# Antibody side chains at a colicin interface

The target was a colicin from Pseudomonadota, possibly a single domain of it: MKKLPDWLYIWIVKALLGEIYPSIRAIAVGFNAERTLILRYYLDREMEESDRESIDDVIANILANTSSNDEIKNVVDEVFFDLRSFKDLEPLDGFVYLRKEIK

The starting antibody Fv, numbered sequentially along each chain, was: VH: EVQLVQSGAEVKKPGASVKVSCKASGYTGRYLTMHWVRQAPGQGLEWIGGILPKFGKTFYRRKFQGRVTMTADTSTSTVYMELSSLRSEDTAVYYCARLYVESGDSTYYWGQGTLVTVSS VL: DVQVTQSPSSLSASVGDRVTITCRSSQSLYDSYFGNVLSWYLHKPGKAPQLLIYEVSTRASGVPDRFSGSGSGTDFTLTISSLQPEDFATYYCQQSYTDVITFGQGTKVEIK

Modelled complex:
């Protein structure tokens, strides 16, 4: 598992400001040699249109900050309803958000 | 299933323009770059450029800068490549191609090709 | 723009032969995060190009084990360990390391 570039991690974290809400359990990120960003949300409920709208805003913020350098050519957003333990979730190249889970 | 379906063959005169379409069906991912590649008779593959449809961001090979315009209609999942000031050397089969990503796997899908013939 | 140049431009071979095609880049294709980034395509007349190898040595889904890739920096190689009848085609290397994609001029593999 490779580590995300620091510049990408920083831009993703900044883009998530104001876009994290209770239903999001985790957000995993992948980034490959085709300059494809994979943005994967794990929710505690089925996806709704408002989730799509939030993800669109996050992606727009990420791309606005990197567009002058052309570092990201593709974004694949994936949304899963998944109640499994975090250890069973696919982390891709790493989680950028993990909700505090109440036992 | 993912398919890229291109518009039909075109015959053009030198100096004219041609606009080729590429419609994606099946899963199409809203933020995937659509690439355009051509092959002239007896020649190799030549990348022309690409477009990221959602944001209209374009990447053009310098050779085509000023003659090529790529646009997208996201409501129909269709991208367009327009090449102006056509010359006989622009005669080629034009392909669109896009990355397809499913469950962590990725591959490239190509359209069937569009023959553009430039002749007097 | 980064240029990639293939050698040879054509070759004749028999079924069962080992075939080696080289690709040289005008600049290093090494990325500190991804390592070396280069792809190989197969193209037959009247058909769409088919991705064979990406990231230098990773076979695309469904590509037989006889196809392998190697190399680093500016020098890369596609090897077909035992040529089959369906492998007579034109092969291209492709760099996508920069925002501009370039293909090699192609290597035509013909039946002897």
């Amino acid at each position: 598992m490779k580590k995300l570039p620091d510049w990408l991690y920083i831009w993703i974290v900044k883009a998530l400001l104001g876009e994290i809400y209770p239903s999001i359990r985790a957000i995993a990120v992948g980034f490959n040699a085709e300059r494809t960003l994979i943005l994967r949300y794990y929710l505690d409920r089925e996806m709704e249109e408002s989730d799509r709208e939030s993800i669109d805003d996050v992606i727009a913020n990420i791309l606005a900050n990197t567009s002058s350098n052309d570092e990201i050519k593709n974004v694949v957003d994936e949304v899963f309803f998944d109640l499994r333990s975090f250890k069973d979730l696919e982390p891709l190249d790493g989680f950028v958000y993990l909700r505090k889970e109440i036992k | 299933e993912v398919q890229l379906v291109q518009s039909g063959a075109e015959v053009k005169k030198p100096g004219a323009s041609v606009k080729v379409s590429c419609k994606a069906s099946g899963y199409t991912g809203r933020y995937l770059t659509m690439h355009w590649v051509r092959q002239a008779p007896g020649q190799g593959l030549e990348w022309i450029g690409g477009i990221l449809p959602k944001f209209g961001k374009t990447f053009y090979r310098r050779k085509f800068q000023g003659r090529v315009t790529m646009t997208a209609d996201t409501s129909t999942s269709t991208v367009y490549m327009e090449l102006s000031s056509l010359r006989s050397e622009d005669t080629a089969v034009y392909y669109c191609a896009r990355l397809y990503v499913e469950s962590g796997d990725s591959t490239y899908y190509w359209g069937q090709g569009t023959l553009v013939t430039v002749s007097s | 723009d980064v240029q990639v140049t293939q050698s040879p431009s054509s070759l004749s071979a028999s079924v069962g032969d080992r075939v080696t095609i080289t690709c040289r880049s005008s600049q290093s294709l090494y990325d500190s995060y991804f390592g070396n980034v280069l792809s190989w395509y197969l193209h037959k007349p009247g058909k769409a190009p088919q991705l064979l190898i990406y990231e230098v040595s990773t076979r695309a889904s469904g590509v037989p084990d006889r196809f392998s890739g190697s190399g680093s920096g500016t020098d890369f190689t596609l090897t077909i360990s035992s040529l089959q009848p369906e492998d007579f085609a034109t092969y291209y290397c492709q760099q996508s390391y920069t925002d501009v994609i370039t293909f090699g001029q192609g290597t035509k593999v013909e039946i002897k």

All structures and binding outcomes described here were predicted by computation, and none was measured.

## The rim of the interface

The first variant combined heavy-chain G29R and K57R with light-chain I101W. None of the three original residues had a consistent contact with the target. Predicted binding was much stronger, and this variant became the working design.

Heavy-chain R29 lay against target V76 and formed both a salt bridge with target D77 and a hydrogen bond to its backbone. Heavy-chain R57 rested on target N69, while light-chain W101 only grazed target E34. Arginine's long stem and charged tip suit a valine beside an aspartate, so R29 probably contributed most, although it was not tested alone.

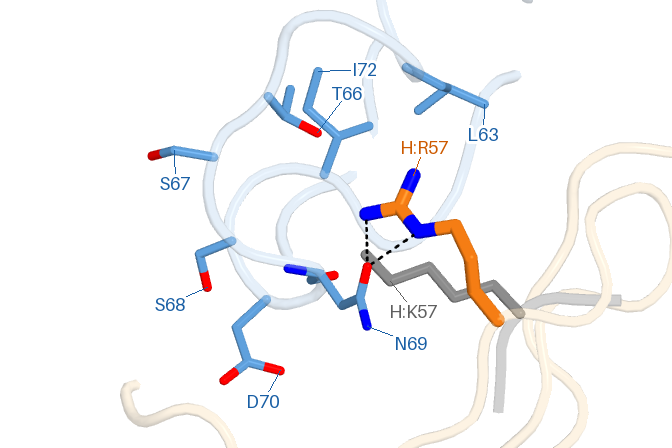
Heavy-chain K57R, with the old side chain in gray, the new one in orange, and target residues including L63, S67 and N69 in blue. In every panel, a dashed line is a polar contact in that particular model; some don't hold up in repeat predictions, and the text doesn't count them.

The next variant paired heavy-chain R29G with T33F. R29 had engaged target V76 and D77, and T33 had hydrogen-bonded to the backbone of target K73 and to N74. This variant ranked lower than the working design. G29 made no lasting contact, and F33 leaned on target K73 without the hydrogen bonds to it. Losing either the arginine or threonine's hydroxyl could account for the decline.

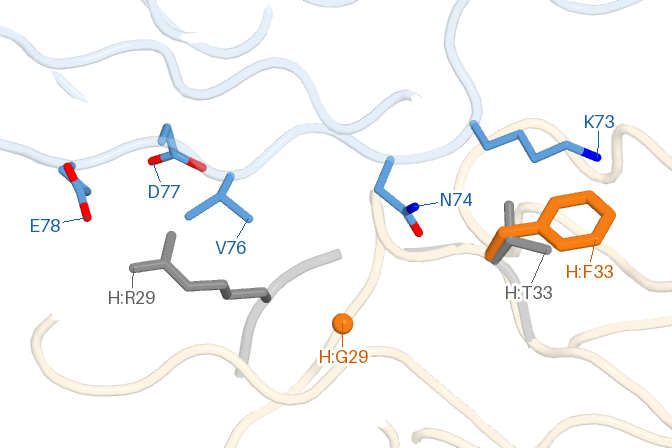
Heavy-chain T33F and R29G with target K73, N74, V76 and D77.

## CDR-H1 and the light-chain loops

Heavy-chain L32N was tried with light-chain V37S and D99R. The old residues had touched target N74, A33 and D70, respectively, and the D99 backbone had bonded to target K73. Predicted affinity was much lower.

Heavy-chain N32 stayed against target N74 and added a hydrogen bond to the V75 backbone. However, light-chain S37 and F34 both lost target A33, and light-chain R99 remained beside target D70 without the K73 bond. One new polar contact apparently could not repay these losses.

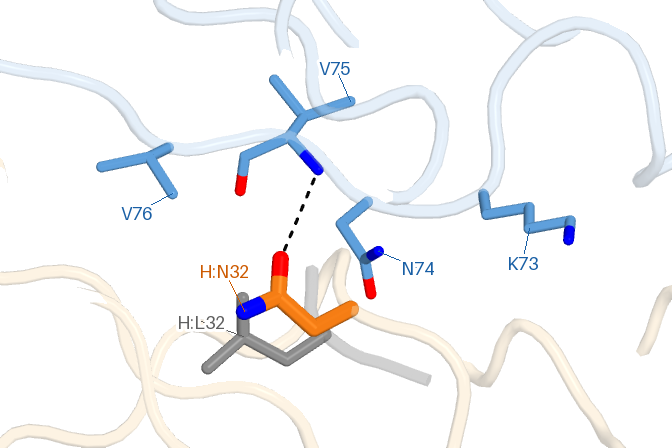
Heavy-chain L32N beside target K73 through V76.

Another variant joined heavy-chain R29G and F55L to light-chain V37L. R29 had reached target V76 and D77, F55 had covered target A60 and L63, and V37 had met target A33. The combination was expected to reduce affinity. Light-chain L37 kept its partner, but heavy-chain L55 reached only L63, G29 was out of contact, and light-chain D99 lost its bond to target K73. The smaller heavy-chain residues were the likelier cause.

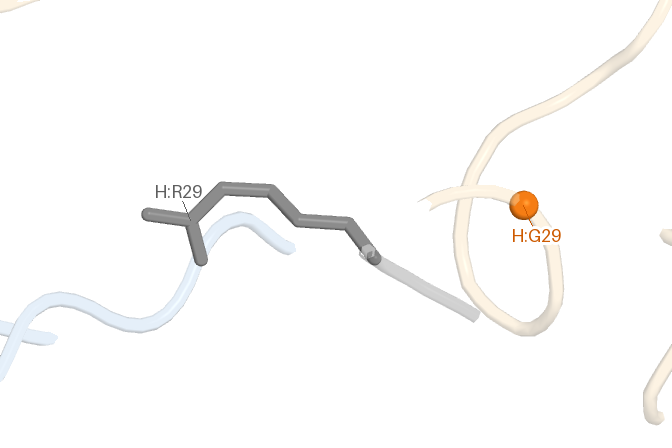
Heavy-chain R29G, with the old binder laid onto the new pose and no target residue near enough to draw.

Heavy-chain L32H and R57F came next, along with light-chain F34L. L32 had sat against target N74, R57 against target N69, and F34 across target F31, N32 and A33. Predicted binding was far weaker.

Heavy-chain F57 added contact with target L63, but H32 found no stable partner and R29 slipped off target V76. Light-chain L34 no longer reached target A33. The more polar histidine may have unsettled CDR-H1, while leucine seemed too small to replace the light-chain ring.

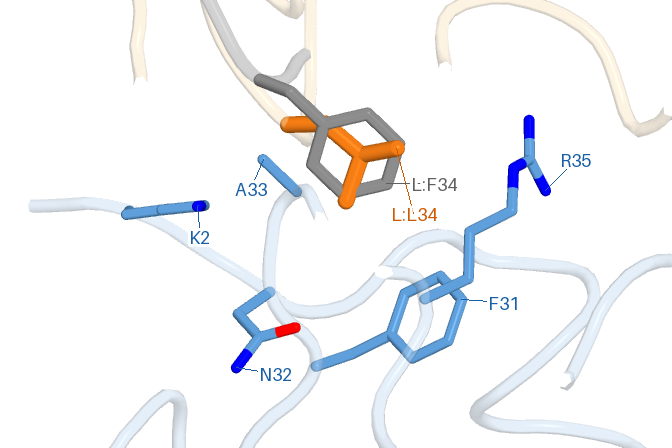
Light-chain F34L near target F31, N32 and A33.

Heavy-chain R29G and L32Y were then combined with light-chain Y97K. The heavy-chain pair had contacted target N74, V76 and D77, and the Y97 backbone had bonded to target R35. The variant ranked far lower. G29 lost the arginine's contacts, Y32 merely brushed target V75, and K97 hardly reached R35. Tyrosine may have been too bulky for the leucine's place, and lysine brought a positive charge toward a positive target residue.

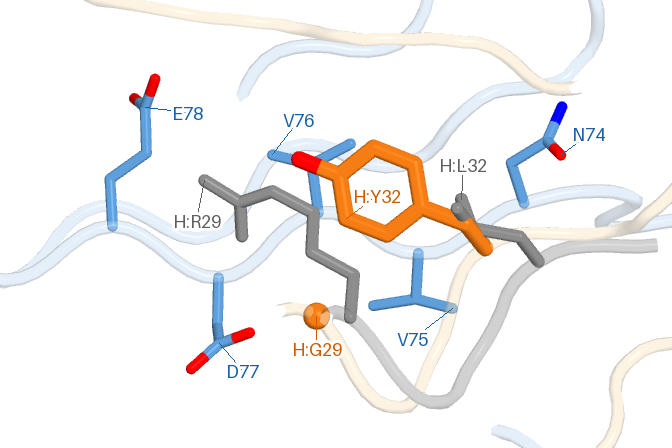
Heavy-chain L32Y and R29G along target N74 through E78.

The following variant carried heavy-chain Y31V with light-chain F34N and T98Q. Y31 had hydrogen-bonded to target D56 and nestled against I59 and V75. F34 had covered target F31 through A33, whereas T98 had only skimmed target K73. Together the substitutions were predicted to be severely damaging.

Heavy-chain V31 retained just the backbone bond to target V75, and the neighboring R29 and R30 shifted partners. Light-chain N34 touched only target A33, and Q98 grazed target R35. Removing two broad aromatic surfaces probably explained much of the loss.

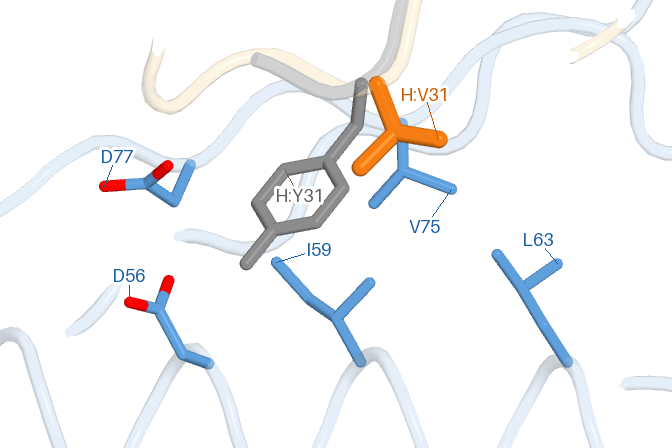
Heavy-chain Y31V with target D56, I59 and V75.

## Around CDR-H3 and CDR-L3

Three heavy-chain substitutions, R29S, F59R and Y108I, were made together. R29 had held target V76 and D77, F59 had rested on target N69, and Y108 had lightly touched target E34 and N74. Predicted affinity was lower. S29 bonded to the backbone of target V75 and R59 formed a salt bridge with target E71, while I108 had no regular contact. The new polar interactions seemingly did not make up for those of the original side chains.

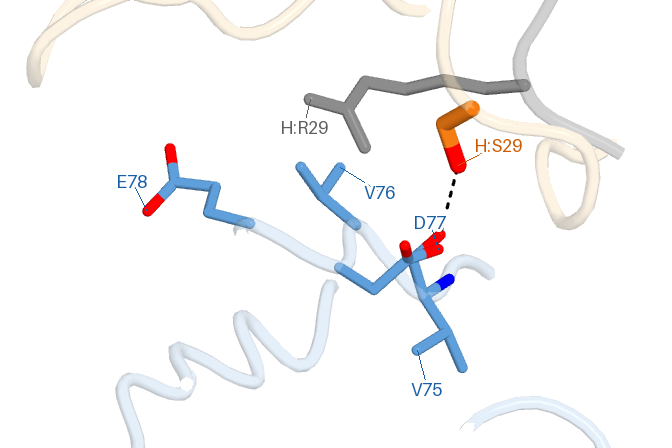
Heavy-chain R29S beside target V75 through E78.

Heavy-chain L32D was accompanied by light-chain S39N and D99E. L32 had lain against target N74, S39 had brushed target E34, and D99 had sat near target D70 while bonding to K73. Predicted binding was much weaker. The complex could not be modelled reliably, so no new contacts could explain the result. Placing a charge where leucine had been may have been costly, since aspartate gives up its surrounding water reluctantly.

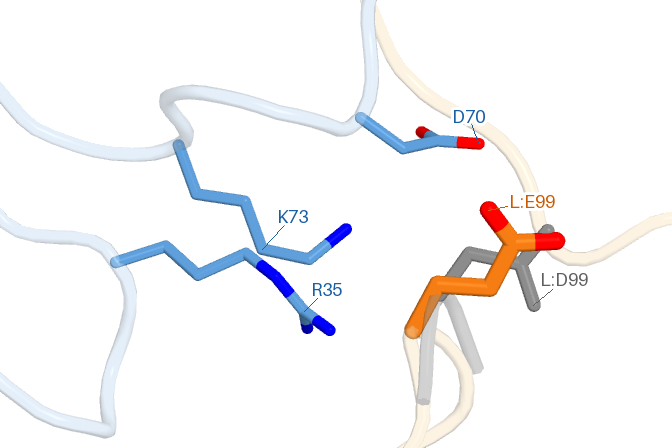
Light-chain D99E with target R35, D70 and K73.

Next came heavy-chain Y31S and L99Q with light-chain S96K. Y31 had engaged target D56, I59 and V75, L99 had touched target T36 and N74, and S96 had hydrogen-bonded to target E34. This set was expected to reduce affinity.

Heavy-chain Q99 hydrogen-bonded to both of the leucine's partners, and light-chain K96 formed a salt bridge with target E34. Heavy-chain S31, however, kept only its backbone bond, and R29 and R30 again lost their usual contacts. Since valine had been accompanied by a similar shift, the tyrosine probably helped position the whole loop.

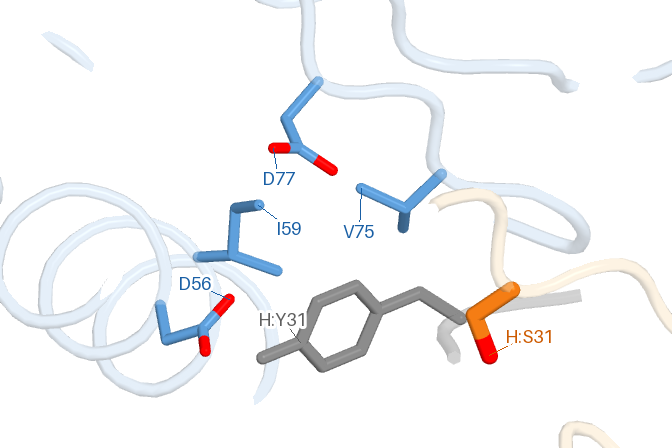
Heavy-chain Y31S with target D56, I59, V75 and D77.

Heavy-chain R57N, T58L and L99V formed another variant. R57 and, marginally, T58 had touched target N69, while L99 had spanned target T36 and N74. The substitutions were predicted to be tolerated, with about the same rank, and the working design was kept. N57 hydrogen-bonded to N69, L58 was out of contact, and V99 retained only N74. Small gains and losses may have cancelled, and neither R57 nor L99 appeared essential.

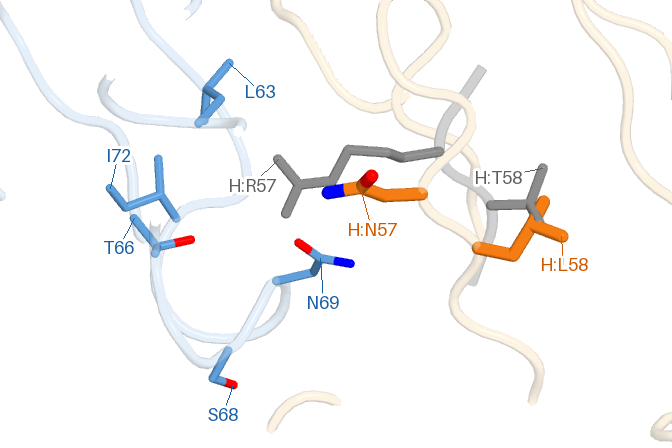
Heavy-chain R57N and T58L near target L63, T66 and N69.

## The target stretch from K73 to D77

Heavy-chain R29G, T33Y and L52I were tested together. R29 had contacted target V76 and D77, T33 had bonded to target K73 and N74, and L52 had faintly touched target L63 and K73. Predicted affinity was far lower.

G29 was again disengaged, and I52 only grazed target K73. Y33 lay on that lysine without hydrogen-bonding to it, and light-chain D99 lost its own bond there. As with phenylalanine, a large ring at heavy-chain position 33 may have held the backbones apart.

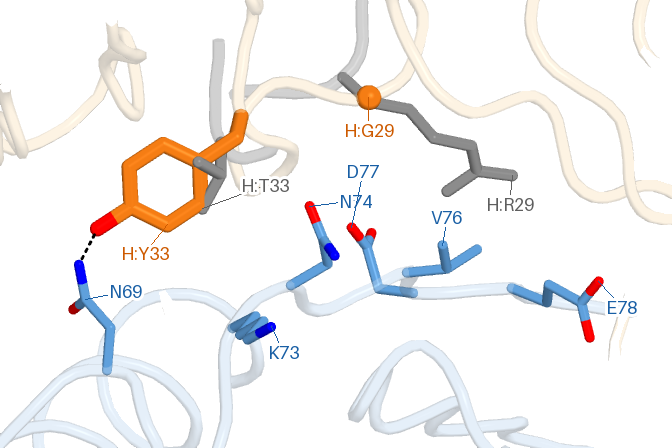
Heavy-chain T33Y and R29G with target K73, N74, V76 and D77.

Heavy-chain R29G was also paired with light-chain D99N. R29 had met target V76 and D77, while D99 had bonded to target K73 and sat close to the like-charged target D70. The pair ranked lower. N99 stayed against D70 without the repulsion but lacked the K73 bond, and G29 replaced none of the arginine's contacts. Any benefit from neutralizing the aspartate was apparently outweighed.

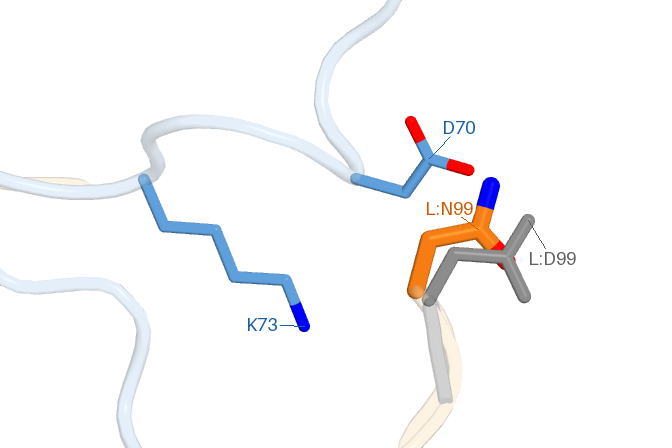
Light-chain D99N beside target D70 and K73.

In another pairing, heavy-chain R29G came with light-chain V37L, changing the residues that had touched target V76 and D77, and target A33, respectively. Predicted binding was weaker. L37 still met A33, whereas G29 had no partner, which pointed to the missing arginine as the likely cause. Glycine's flexibility may also have loosened the loop. The earlier variant that added heavy-chain F55L to this pair had fallen by a broadly similar degree.

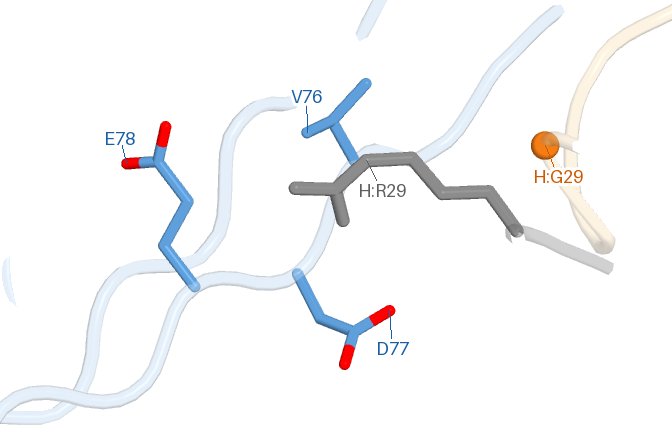
Heavy-chain R29G with target V76, D77 and E78.

## CDR-H2 and the target helix around L63

Heavy-chain T33S and R57Y were combined with light-chain F34Q. T33 had bonded to target K73 and N74, R57 had touched target N69, and F34 had spanned target F31 through A33. This combination was predicted to be damaging.

Heavy-chain S33 preserved threonine's hydrogen bonds, and Y57 added packing and a hydrogen bond at target L63. Light-chain Q34 lost target F31, so the missing contact between two aromatic residues was the most plausible cost.

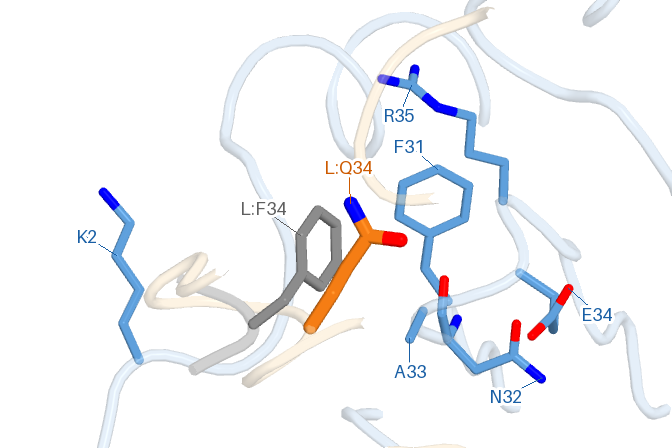
Light-chain F34Q near target F31, N32 and A33.

Heavy-chain F55M was tried with heavy-chain S106Y. F55 had rested on target A60 and L63, and S106 had made no persistent contact. Predicted affinity was higher, and both substitutions were carried into the working design.

M55 touched only L63, and Y106 just skimmed target N32 and E34. Elsewhere, heavy-chain L52 settled against target L63, heavy-chain R57 against target S67, and light-chain E55 against target A33. Flexible methionine may have let CDR-H2 fit the helix more closely, but its effect could not be separated from the tyrosine's.

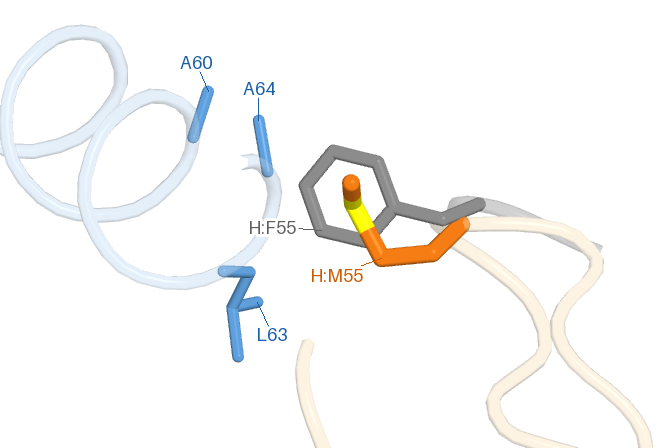
Heavy-chain F55M with target A60, L63 and A64.

Heavy-chain R29D and M55I were made on this working design, in which R29 touched target V76 and bonded to the D77 backbone, and M55 lay on target L63. The variant ranked lower and was set aside. D29 placed a negative charge near target D77, I55 scarcely reached L63, and heavy-chain R57 lost target S67. Charge repulsion and isoleucine's shorter, branched shape could both have contributed.

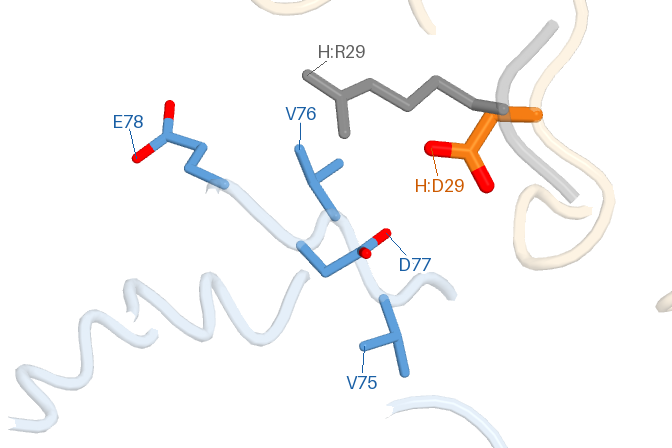
Heavy-chain R29D beside target V75 through E78.

## The whole interface

The best design carried heavy-chain G29R, F55M, K57R and S106Y with light-chain I101W. Its predicted binding was much stronger than that of the start, and its interface was modelled with confidence.

Its sequence was: VH: EVQLVQSGAEVKKPGASVKVSCKASGYTRRYLTMHWVRQAPGQGLEWIGGILPKMGRTFYRRKFQGRVTMTADTSTSTVYMELSSLRSEDTAVYYCARLYVESGDYTYYWGQGTLVTVSS VL: DVQVTQSPSSLSASVGDRVTITCRSSQSLYDSYFGNVLSWYLHKPGKAPQLLIYEVSTRASGVPDRFSGSGSGTDFTLTISSLQPEDFATYYCQQSYTDVWTFGQGTKVEIK

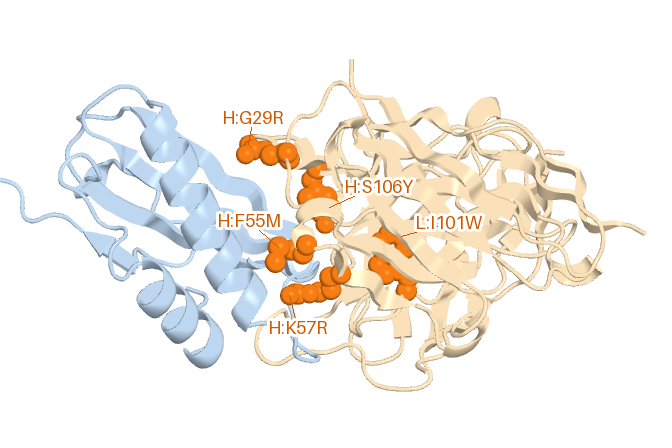
The whole final complex, with the target in pale blue, the binder in pale orange, and side chains that differ from the start as orange spheres.

The predictions favored a binder that laid CDR-H1 along target K73 through D77, although substitutions always came in groups and each preference is therefore an inference. In the heavy chain, this meant arginine at 29 near target V76 and D77, tyrosine at 31 joining target D56, I59 and V75, leucine at 32 against target N74, and a small hydroxyl-bearing residue at 33. Methionine at heavy-chain 55, beside target L63, was favored together with tyrosine at 106, while heavy-chain 57 and 99 allowed some variation.

In the light chain, the predictions favored an aromatic residue at 34 over target F31 through A33, a nonpolar residue at 37, and an intact backbone bond from D99 to target K73. Light-chain Y33 covered target K2 through P5 but was never varied.

The predictions argued against glycine, serine or aspartate at heavy-chain 29, small residues at 31, polar or aromatic replacements at 32, and large rings at 33. New hydrogen bonds or salt bridges elsewhere did not rescue variants that gave up these central contacts.